Designing an antibody against a TRASH domain protein

The surface this antibody covers has two parts: a long run of loop rich in small polar and charged residues, and a lysine-bearing helical region near the end of the chain. The target is a TRASH domain-containing protein from Verrucomicrobiota, and the binder is an antibody Fv. All structures here are predicted, and every verdict on binding is computed from their interfaces rather than measured.

Target sequence: MKNTLLIIAIALLLGCNSTNLTNAKAYPLKTCIVSDNDLNSMGKPVVIMHEGQQIKFCCKPCIKKFKKDPAKYLVKLEE

Starting binder: VH: QVQLVQSGAEVKKPGASVKVSCKASGYTFTVYYMHWVRQAPGQGLEWMGYIDGDDGDTEYNQKFKDRVTMTRDTSTSTVYMELSSLRSEDTAVYYCARRSLREGGLAYWGQGTLVTVSS VL: DVVMTQSPLSLPVTLGQPASISCRSSQSLDDYDGDSILHWFQQRPGQSPRRLIYKVSNRASGVPDRFSGSGSGTDFTLKISRVEAEDVGVYYCSQSLFYPITFGGGTKVEIK

Predicted complex (target, then binder):
Amino acid sequence: MKNTLLIIAIALLLGCNSTNLTNAKAYPLKTCIVSDNDLNSMGKPVVIMHEGQQIKFCCKPCIKKFKKDPAKYLVKLEE
Amino acid sequence: QVQLVQSGAEVKKPGASVKVSCKASGYTFTVYYMHWVRQAPGQGLEWMGYIDGDDGDTEYNQKFKDRVTMTRDTSTSTVYMELSSLRSEDTAVYYCARRSLREGGLAYWGQGTLVTVSS
Amino acid sequence: DVVMTQSPLSLPVTLGQPASISCRSSQSLDDYDGDSILHWFQQRPGQSPRRLIYKVSNRASGVPDRFSGSGSGTDFTLKISRVEAEDVGVYYCSQSLFYPITFGGGTKVEIK
């Protein structure tokens, strides 16, 4: 109870980015949402936030493809 | 339930081309990559390439780059692999396969298509 | 290309006895998080390959617990604790970290 209230109060004081990080839904796949490659195949995965959901990519070029039509790729999370 | 159903066996002469189809169901075809893997009789498995179901972008194993063409038809959820200038050593079972997104690796395989190249 | 080397090529085994198959890669299969992107496939006579083990040690759905995998980096092992008649077939290791995806040459398991 007290820890939950403290977290909420800190998030409100620190702004939207802190709230998004604490409430974000974890990325459930082991692969890039765009390319289907294993996430860590090209070094550190790139992570973005999309409407409260973490999204991960094997490399930066995949981000542009995702942002062009996010709804298209988000169906993959239902797997 | 992901299903990959391939076209039937083919018999070809050297120098001809073959086009094998792989019809996908049970998932959103247009946002997944499809892979092709072949197996010559009594031999191991050899990756040929992939195609992006969305935009048709491809990557081919360098061994086949000059002879393989992969295409897709989003209206039928079907991927095609065409191999040209066939030789006897192209006699093989050809498989389409798709990765598992949660586990990785090629988890879903078609039933295979035997292509026989003989004089 | 990553070369995958399996041994033995042929493995005759008495029913109920253990079997062990080795796979070695020409370079590390470890990804950024330290997971090795190495898989094992079983191919029964006349069938498509079936994924047995993904990422070294995780059994795919429906795979009996007598199958286990271990290893990291460049050296990997598939073990069958007690071979059954249905285990006859060819076993392949494969890496999917790098393109082209490559497979080992296979290990034919037979009952002797």

Binder residues carry H: for the heavy chain or L: for the light chain, and target residues have no prefix. Numbering runs sequentially along each chain. Each candidate is built on the baseline, the best design so far, and compared with it.

We begin with S to R at position L:96, a CDR-L3 serine with no consistent target contact. Is the binder improved by this mutation? It appears not; predicted binding worsens sharply, and the baseline stays. The complex can no longer be modelled with confidence, so there are no contacts to interpret. A long, charged side chain may simply not fit here.

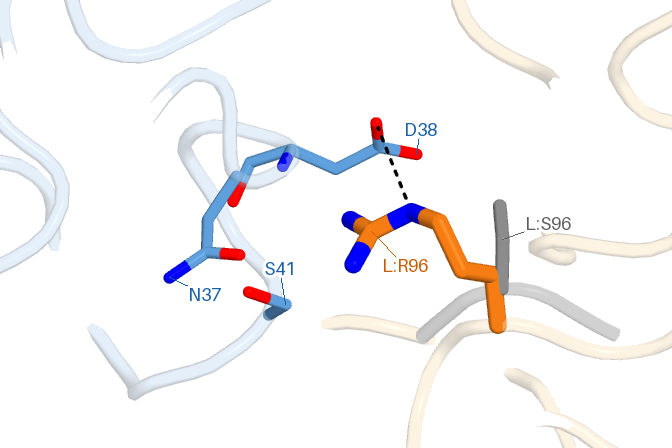
S to R at L:96 near target N37, D38 and S41, with the old side chain in gray, the new one in orange and target residues in blue. Throughout, dashed lines are the polar contacts of just the one model drawn; the description keeps to bonds found in a majority of the models.

In CDR-H2, H:D52 forms a salt bridge with K65. After D to E at position H:52, does the binder bind more or less avidly? More avidly, the prediction suggests, and this becomes the baseline. The glutamate itself only grazes K72 in this model, but H:D55 gains a salt bridge to K72 and H:D57 gains one to K65. The longer side chain may let the acidic loop settle better against both lysines.

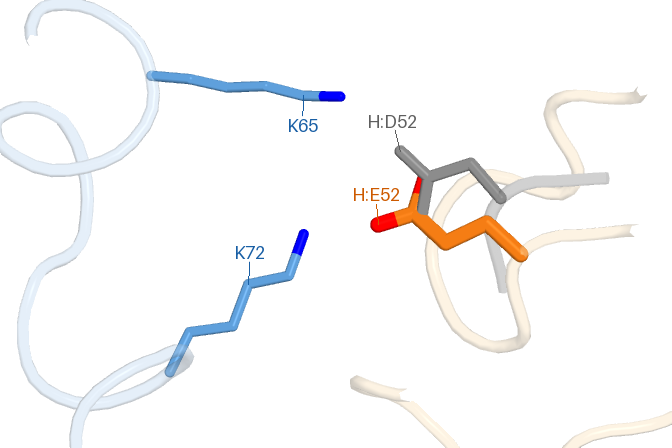
D to E at H:52, with target K65 and K72.

L:Y99 in CDR-L3 lies against N37 and hydrogen-bonds to it. Does Y to N at position L:99 help or harm? It is predicted to help, and is carried forward. Asparagine keeps the hydrogen bond, while H:Y50 now rests against N37 and bonds to it too. H:R99 also gains a hydrogen bond to the D36 backbone. Removing the ring plausibly makes room for the heavy chain to approach.

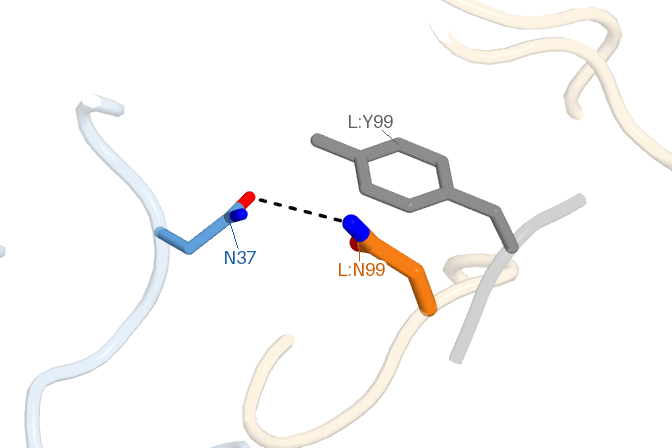
Y to N at L:99, with target N37.

The next candidate combines Y to R at position H:33 with F to L at position L:98. The CDR-H1 tyrosine covers S35 and D36, bonding to D36 through its backbone, and the CDR-L3 phenylalanine touches S41. Does this variant bind more tightly than the baseline? No, far less tightly in the prediction, so it is dropped. Arginine bonds to N37 and the S35 backbone, but H:Y50 loses N37, and leucine does not hold S41. Either mutation could be responsible.

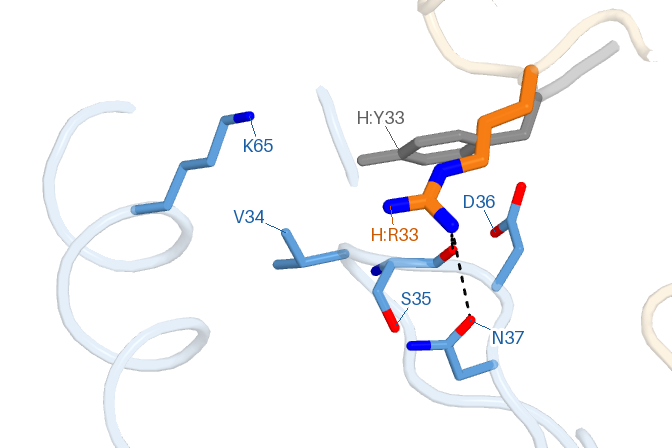
Y to R at H:33, with target V34, S35, D36, N37 and K65.

Now consider L to Q at position H:101 with G to S at position H:104, both in CDR-H3. The leucine contacts L29, T31, D36, K76 and E79 and pairs backbone to backbone with K30; the glycine has no regular partner. Is this variant worth synthesizing for tighter binding? Likely yes: it is predicted to bind better and becomes the baseline. Glutamine keeps L29, D36 and the backbone pairing, and its side chain hydrogen-bonds to T31. Serine brushes K30, and H:T28 gains hydrogen bonds to E79. An amide may suit these partly polar surroundings, though the credit belongs to the pair.

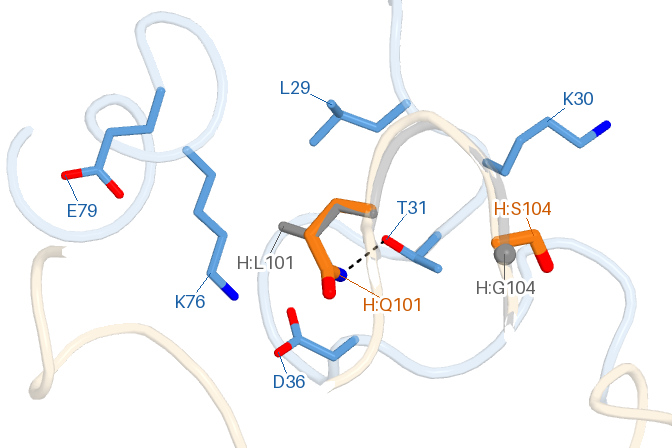
L to Q at H:101 and G to S at H:104, with target L29, K30, T31, D36, K76 and E79.

H:Y32 in CDR-H1 leans on K76 and hydrogen-bonds to E79, while L:S96 now just reaches D38. How do Y to F at position H:32 and S to K at position L:96 affect the thermodynamic favourability of binding? The computed favourability falls steeply, and neither is kept. Lysine forms a salt bridge with D36, but phenylalanine has no hydroxyl for E79, and H:T28 loses its bonds there too. The earlier arginine result casts suspicion on a long cation at L:96, although the lost hydroxyl may also matter.

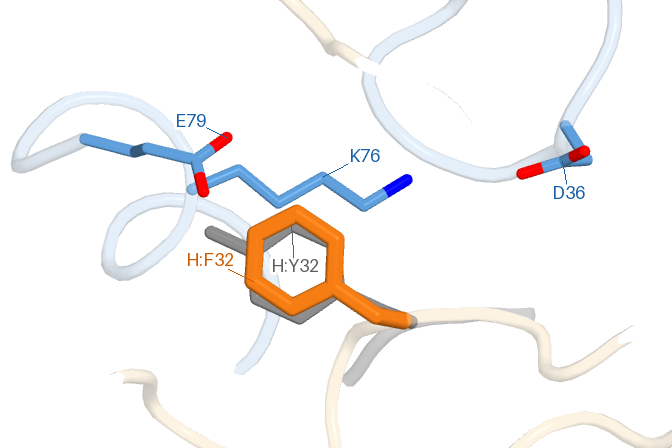
Y to F at H:32, with target D36, K76 and E79.

Take R to W at position H:102 with K to D at position L:55. The CDR-H3 arginine lies along P28 and L29 and bonds to the backbones of L77 and E79; the CDR-L2 lysine sits against the like-charged K30. Is the binder improved? It appears not; predicted binding is much worse, and the baseline stands. Tryptophan touches the same residues without the hydrogen bonds, and aspartate only skims K30. Losing those bonds may outweigh any relief of repulsion, but the two effects cannot be separated.

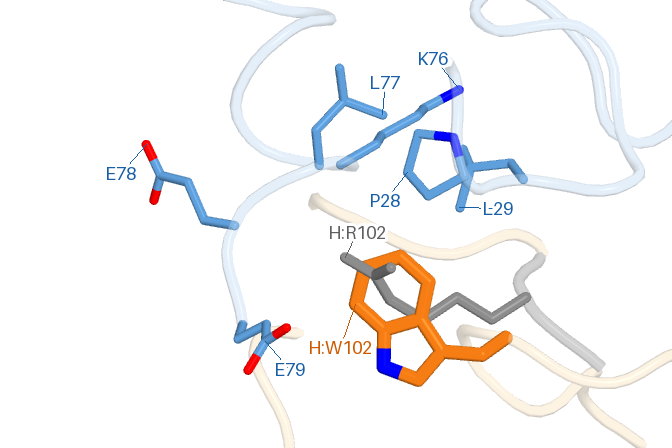
R to W at H:102, with target P28, L29, K76, L77 and E79.

In CDR-L1, L:D35 forms a salt bridge with K30, and L:I37 lightly touches K30 and D38. After D to I at position L:35 and I to M at position L:37, is binding more or less avid? Far less avid, the modelling suggests, so the pair is discarded. Methionine settles against D38, but the new isoleucine finds no partner, and L:D31 also loses its salt bridge to K30. Weaker charge pairing around that lysine is a plausible cause, though neither mutation is tested alone.

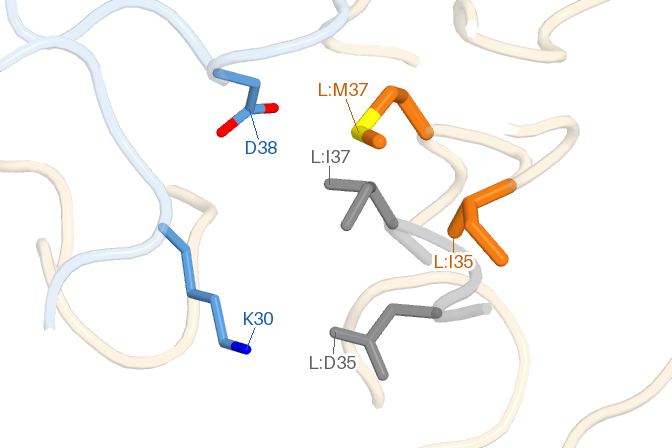
D to I at L:35 and I to M at L:37, with target K30 and D38.

Y to S at position H:33 removes the ring that covers S35 and D36. Does it help or harm? Neither, really: predicted binding is about the same, and tyrosine stays. Serine preserves the backbone hydrogen bond to D36 and adds a bond to the S35 backbone. The ring seems dispensable when these polar contacts are made.

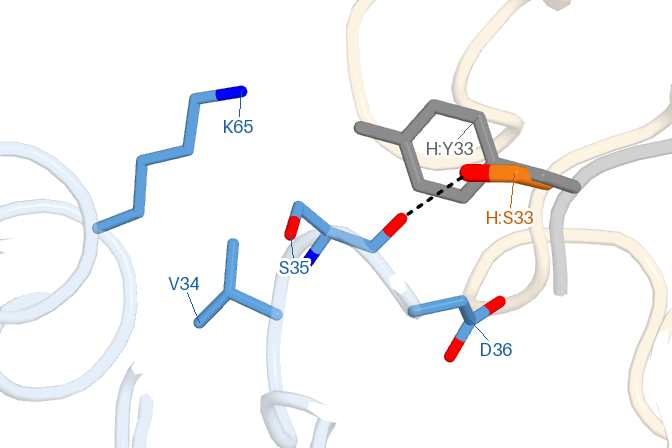
Y to S at H:33, with target V34, S35, D36 and K65.

Another candidate joins Y to W at position H:33, over S35 and D36, with D to N at position L:31, where the CDR-L1 aspartate pairs with K30 and touches N40. Does it bind more tightly than the baseline? No, it is expected to bind far less tightly and is set aside. Tryptophan still covers S35 and D36 and bonds to the V34 backbone. Asparagine bonds to N40, but both L:31 and L:D33 lose their salt bridges to K30. This candidate alone cannot distinguish the cost of added bulk from that of lost charge.

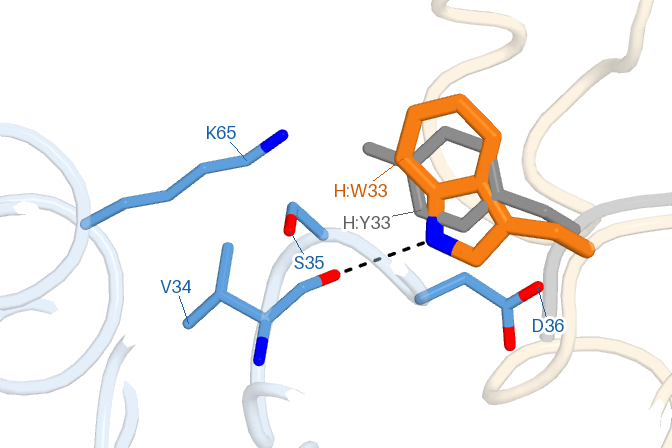
Y to W at H:33, with target V34, S35, D36 and K65.

H:Y27 in CDR-H1 makes only glancing contact with E79. Is Y to N at position H:27 worth synthesizing for tighter binding? No, it is predicted to bind worse, so the baseline is retained. Asparagine has no lasting target contact, and neighbouring H:T28 loses its hydrogen bonds to E79. The ring may support the shape of the loop.

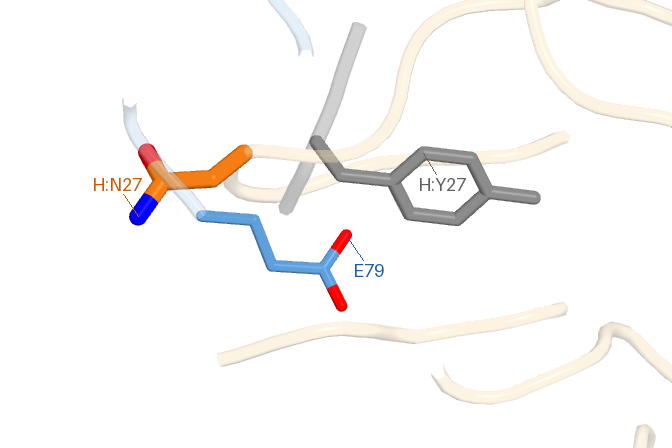
Y to N at H:27, with target E79.

H:S104 sits at the edge of K30. How does S to P at position H:104 affect the favourability of binding? It goes down in the prediction, and serine stays. Proline presses against K30 and T31, yet H:Y50 loses N37 and H:E52 loses the salt bridge it now makes with K72. A rigid backbone here may shift how the whole antibody sits.

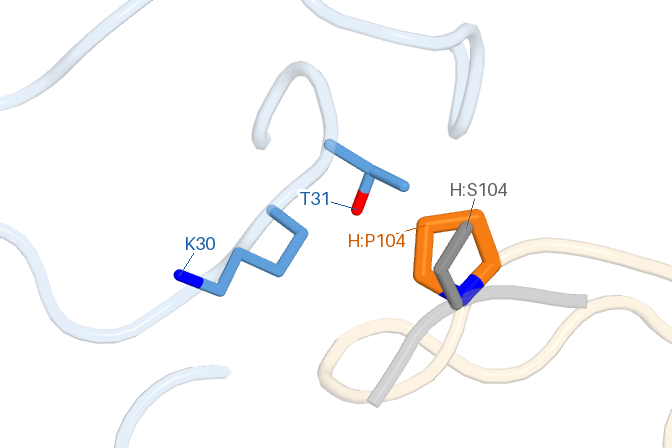
S to P at H:104, with target K30 and T31.

L:Y32 in CDR-L1 spreads across N40, G43 and K44, and its backbone bonds to N40. Is the binder improved by Y to G at position L:32? It appears not; predicted binding hardly changes, and the baseline remains. Glycine gives up these contacts and L:D33 loses K30, while the L:D31 backbone picks up a bond to N40. This edge of the interface probably contributes less than its size suggests.

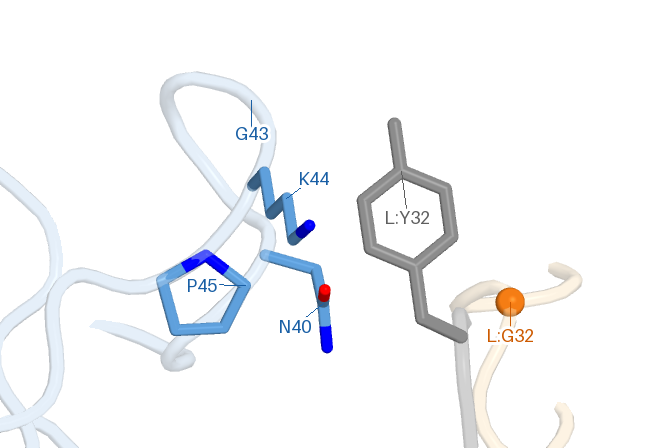
Y to G at L:32, with target N40, G43, K44 and P45.

H:V31 in CDR-H1 nestles against K72 and K76, with a backbone hydrogen bond to K76. After V to E at position H:31, is binding more or less avid? Much less avid, by prediction, and valine is kept. Glutamate touches V75 without pairing with either lysine, and H:T28 loses V75 and E79. The site probably favors a compact nonpolar group against the lysines' hydrocarbon stems.

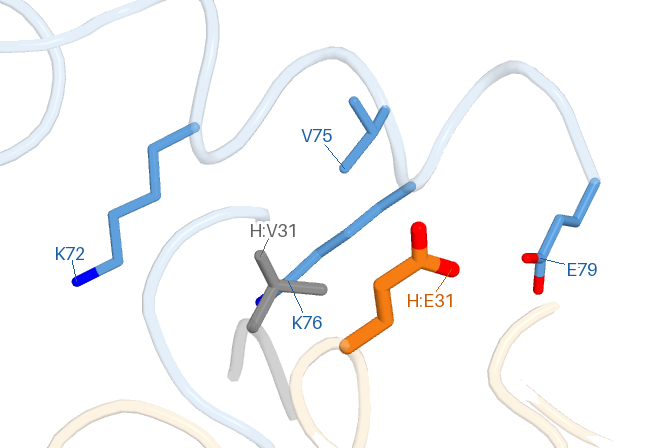
V to E at H:31, with target K72, V75, K76 and E79.

H:R99 in CDR-H3 hydrogen-bonds to the D36 backbone. Does R to N at position H:99 help or harm? It is predicted to harm greatly and is rejected. Asparagine touches D36 without that bond, and H:Y33 loses its own backbone bond to D36. Arginine's reach and positive charge likely suit a loop carrying both D36 and D38.

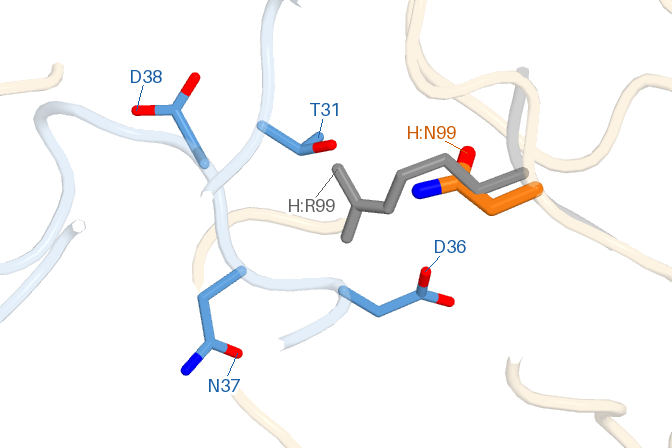
R to N at H:99, with target T31, D36, N37 and D38.

Y to W at position H:33, on its own, enlarges the ring over S35 and D36. Does this variant bind more tightly than the baseline? No, about as tightly in the model, so tyrosine remains. Tryptophan keeps the D36 backbone-mediated bond and adds bonds to the backbones of V34 and S35. Its tolerance here points to D to N at L:31, alone or in combination, as the source of the earlier pair's large predicted loss.

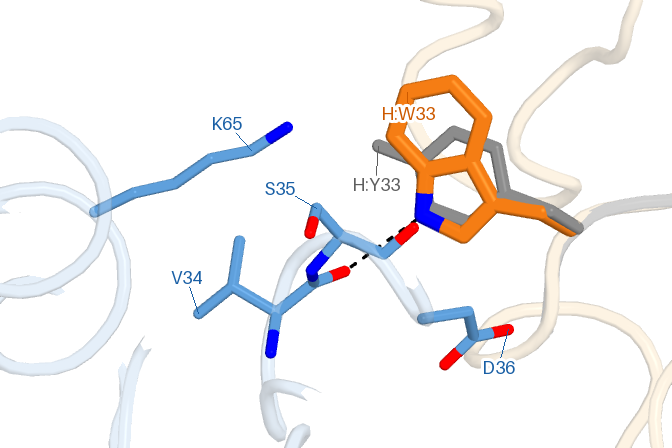
Y to W at H:33, with target V34, S35, D36 and K65.

H:D55 in CDR-H2 forms salt bridges with K65 and K72. Is D to N at position H:55 worth synthesizing for tighter binding? Probably not; computed binding looks unchanged, and the baseline holds. Asparagine only brushes K72, and H:E52 loses its bridge to K65. The remaining acidic residues may be enough to satisfy both lysines.

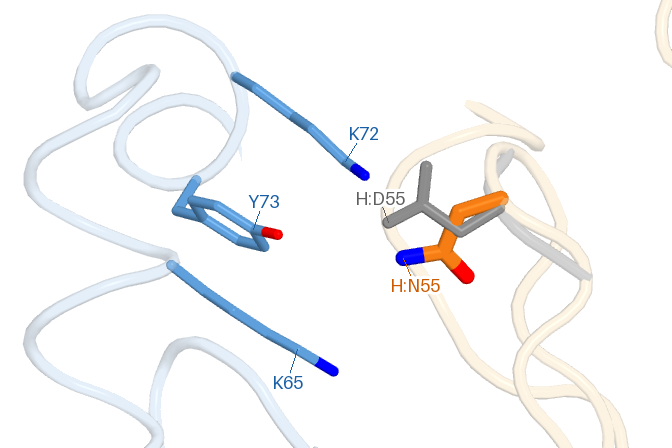
D to N at H:55, with target K65, K72 and Y73.

The best design therefore carries D to E at H:52, L to Q at H:101, G to S at H:104 and Y to N at L:99. It is predicted to bind far better than the start, with a confidently modelled interface.

Final binder: VH: QVQLVQSGAEVKKPGASVKVSCKASGYTFTVYYMHWVRQAPGQGLEWMGYIEGDDGDTEYNQKFKDRVTMTRDTSTSTVYMELSSLRSEDTAVYYCARRSQRESGLAYWGQGTLVTVSS VL: DVVMTQSPLSLPVTLGQPASISCRSSQSLDDYDGDSILHWFQQRPGQSPRRLIYKVSNRASGVPDRFSGSGSGTDFTLKISRVEAEDVGVYYCSQSLFNPITFGGGTKVEIK

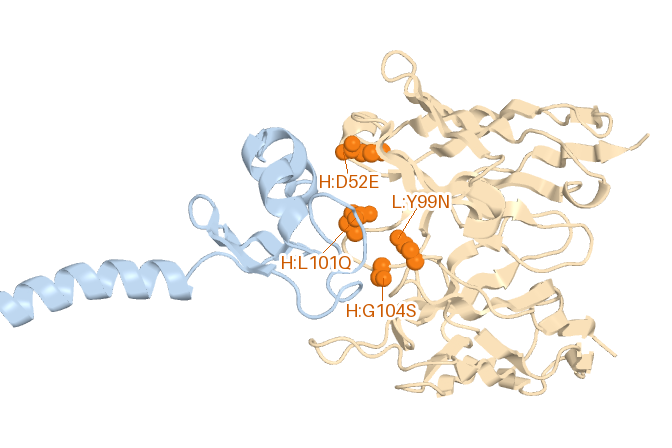
The whole final complex, with the target in pale blue, the binder in pale orange and side chains that differ from the start as orange spheres.

On this target, the predictions favor acidic groups facing the lysines K30, K65 and K72. CDR-H2 does better with glutamate at H:52 and can spare the charge at H:55. Around K30, keeping L:D31 and L:D35 looks prudent, though that evidence comes from paired mutations.

Along the target's loop, they favor hydrogen-bonding side chains: arginine at H:99 for D36, asparagine at L:99 beside H:Y50 for N37, and glutamine at H:101 for T31, together with serine at H:104. Toward the target's C-terminus, they favor compact valine at H:31 and tyrosine at H:27, with H:T28, H:Y32 and H:R102 supplying hydrogen bonds around E79.

H:33 accepts serine, tyrosine or tryptophan, and the ring at L:32 appears optional. The predictions argue against long cations at L:96, glutamate at H:31, proline at H:104 and asparagine at H:27 or H:99. Nearby opposite charges or added contacts alone do not ensure a predicted gain.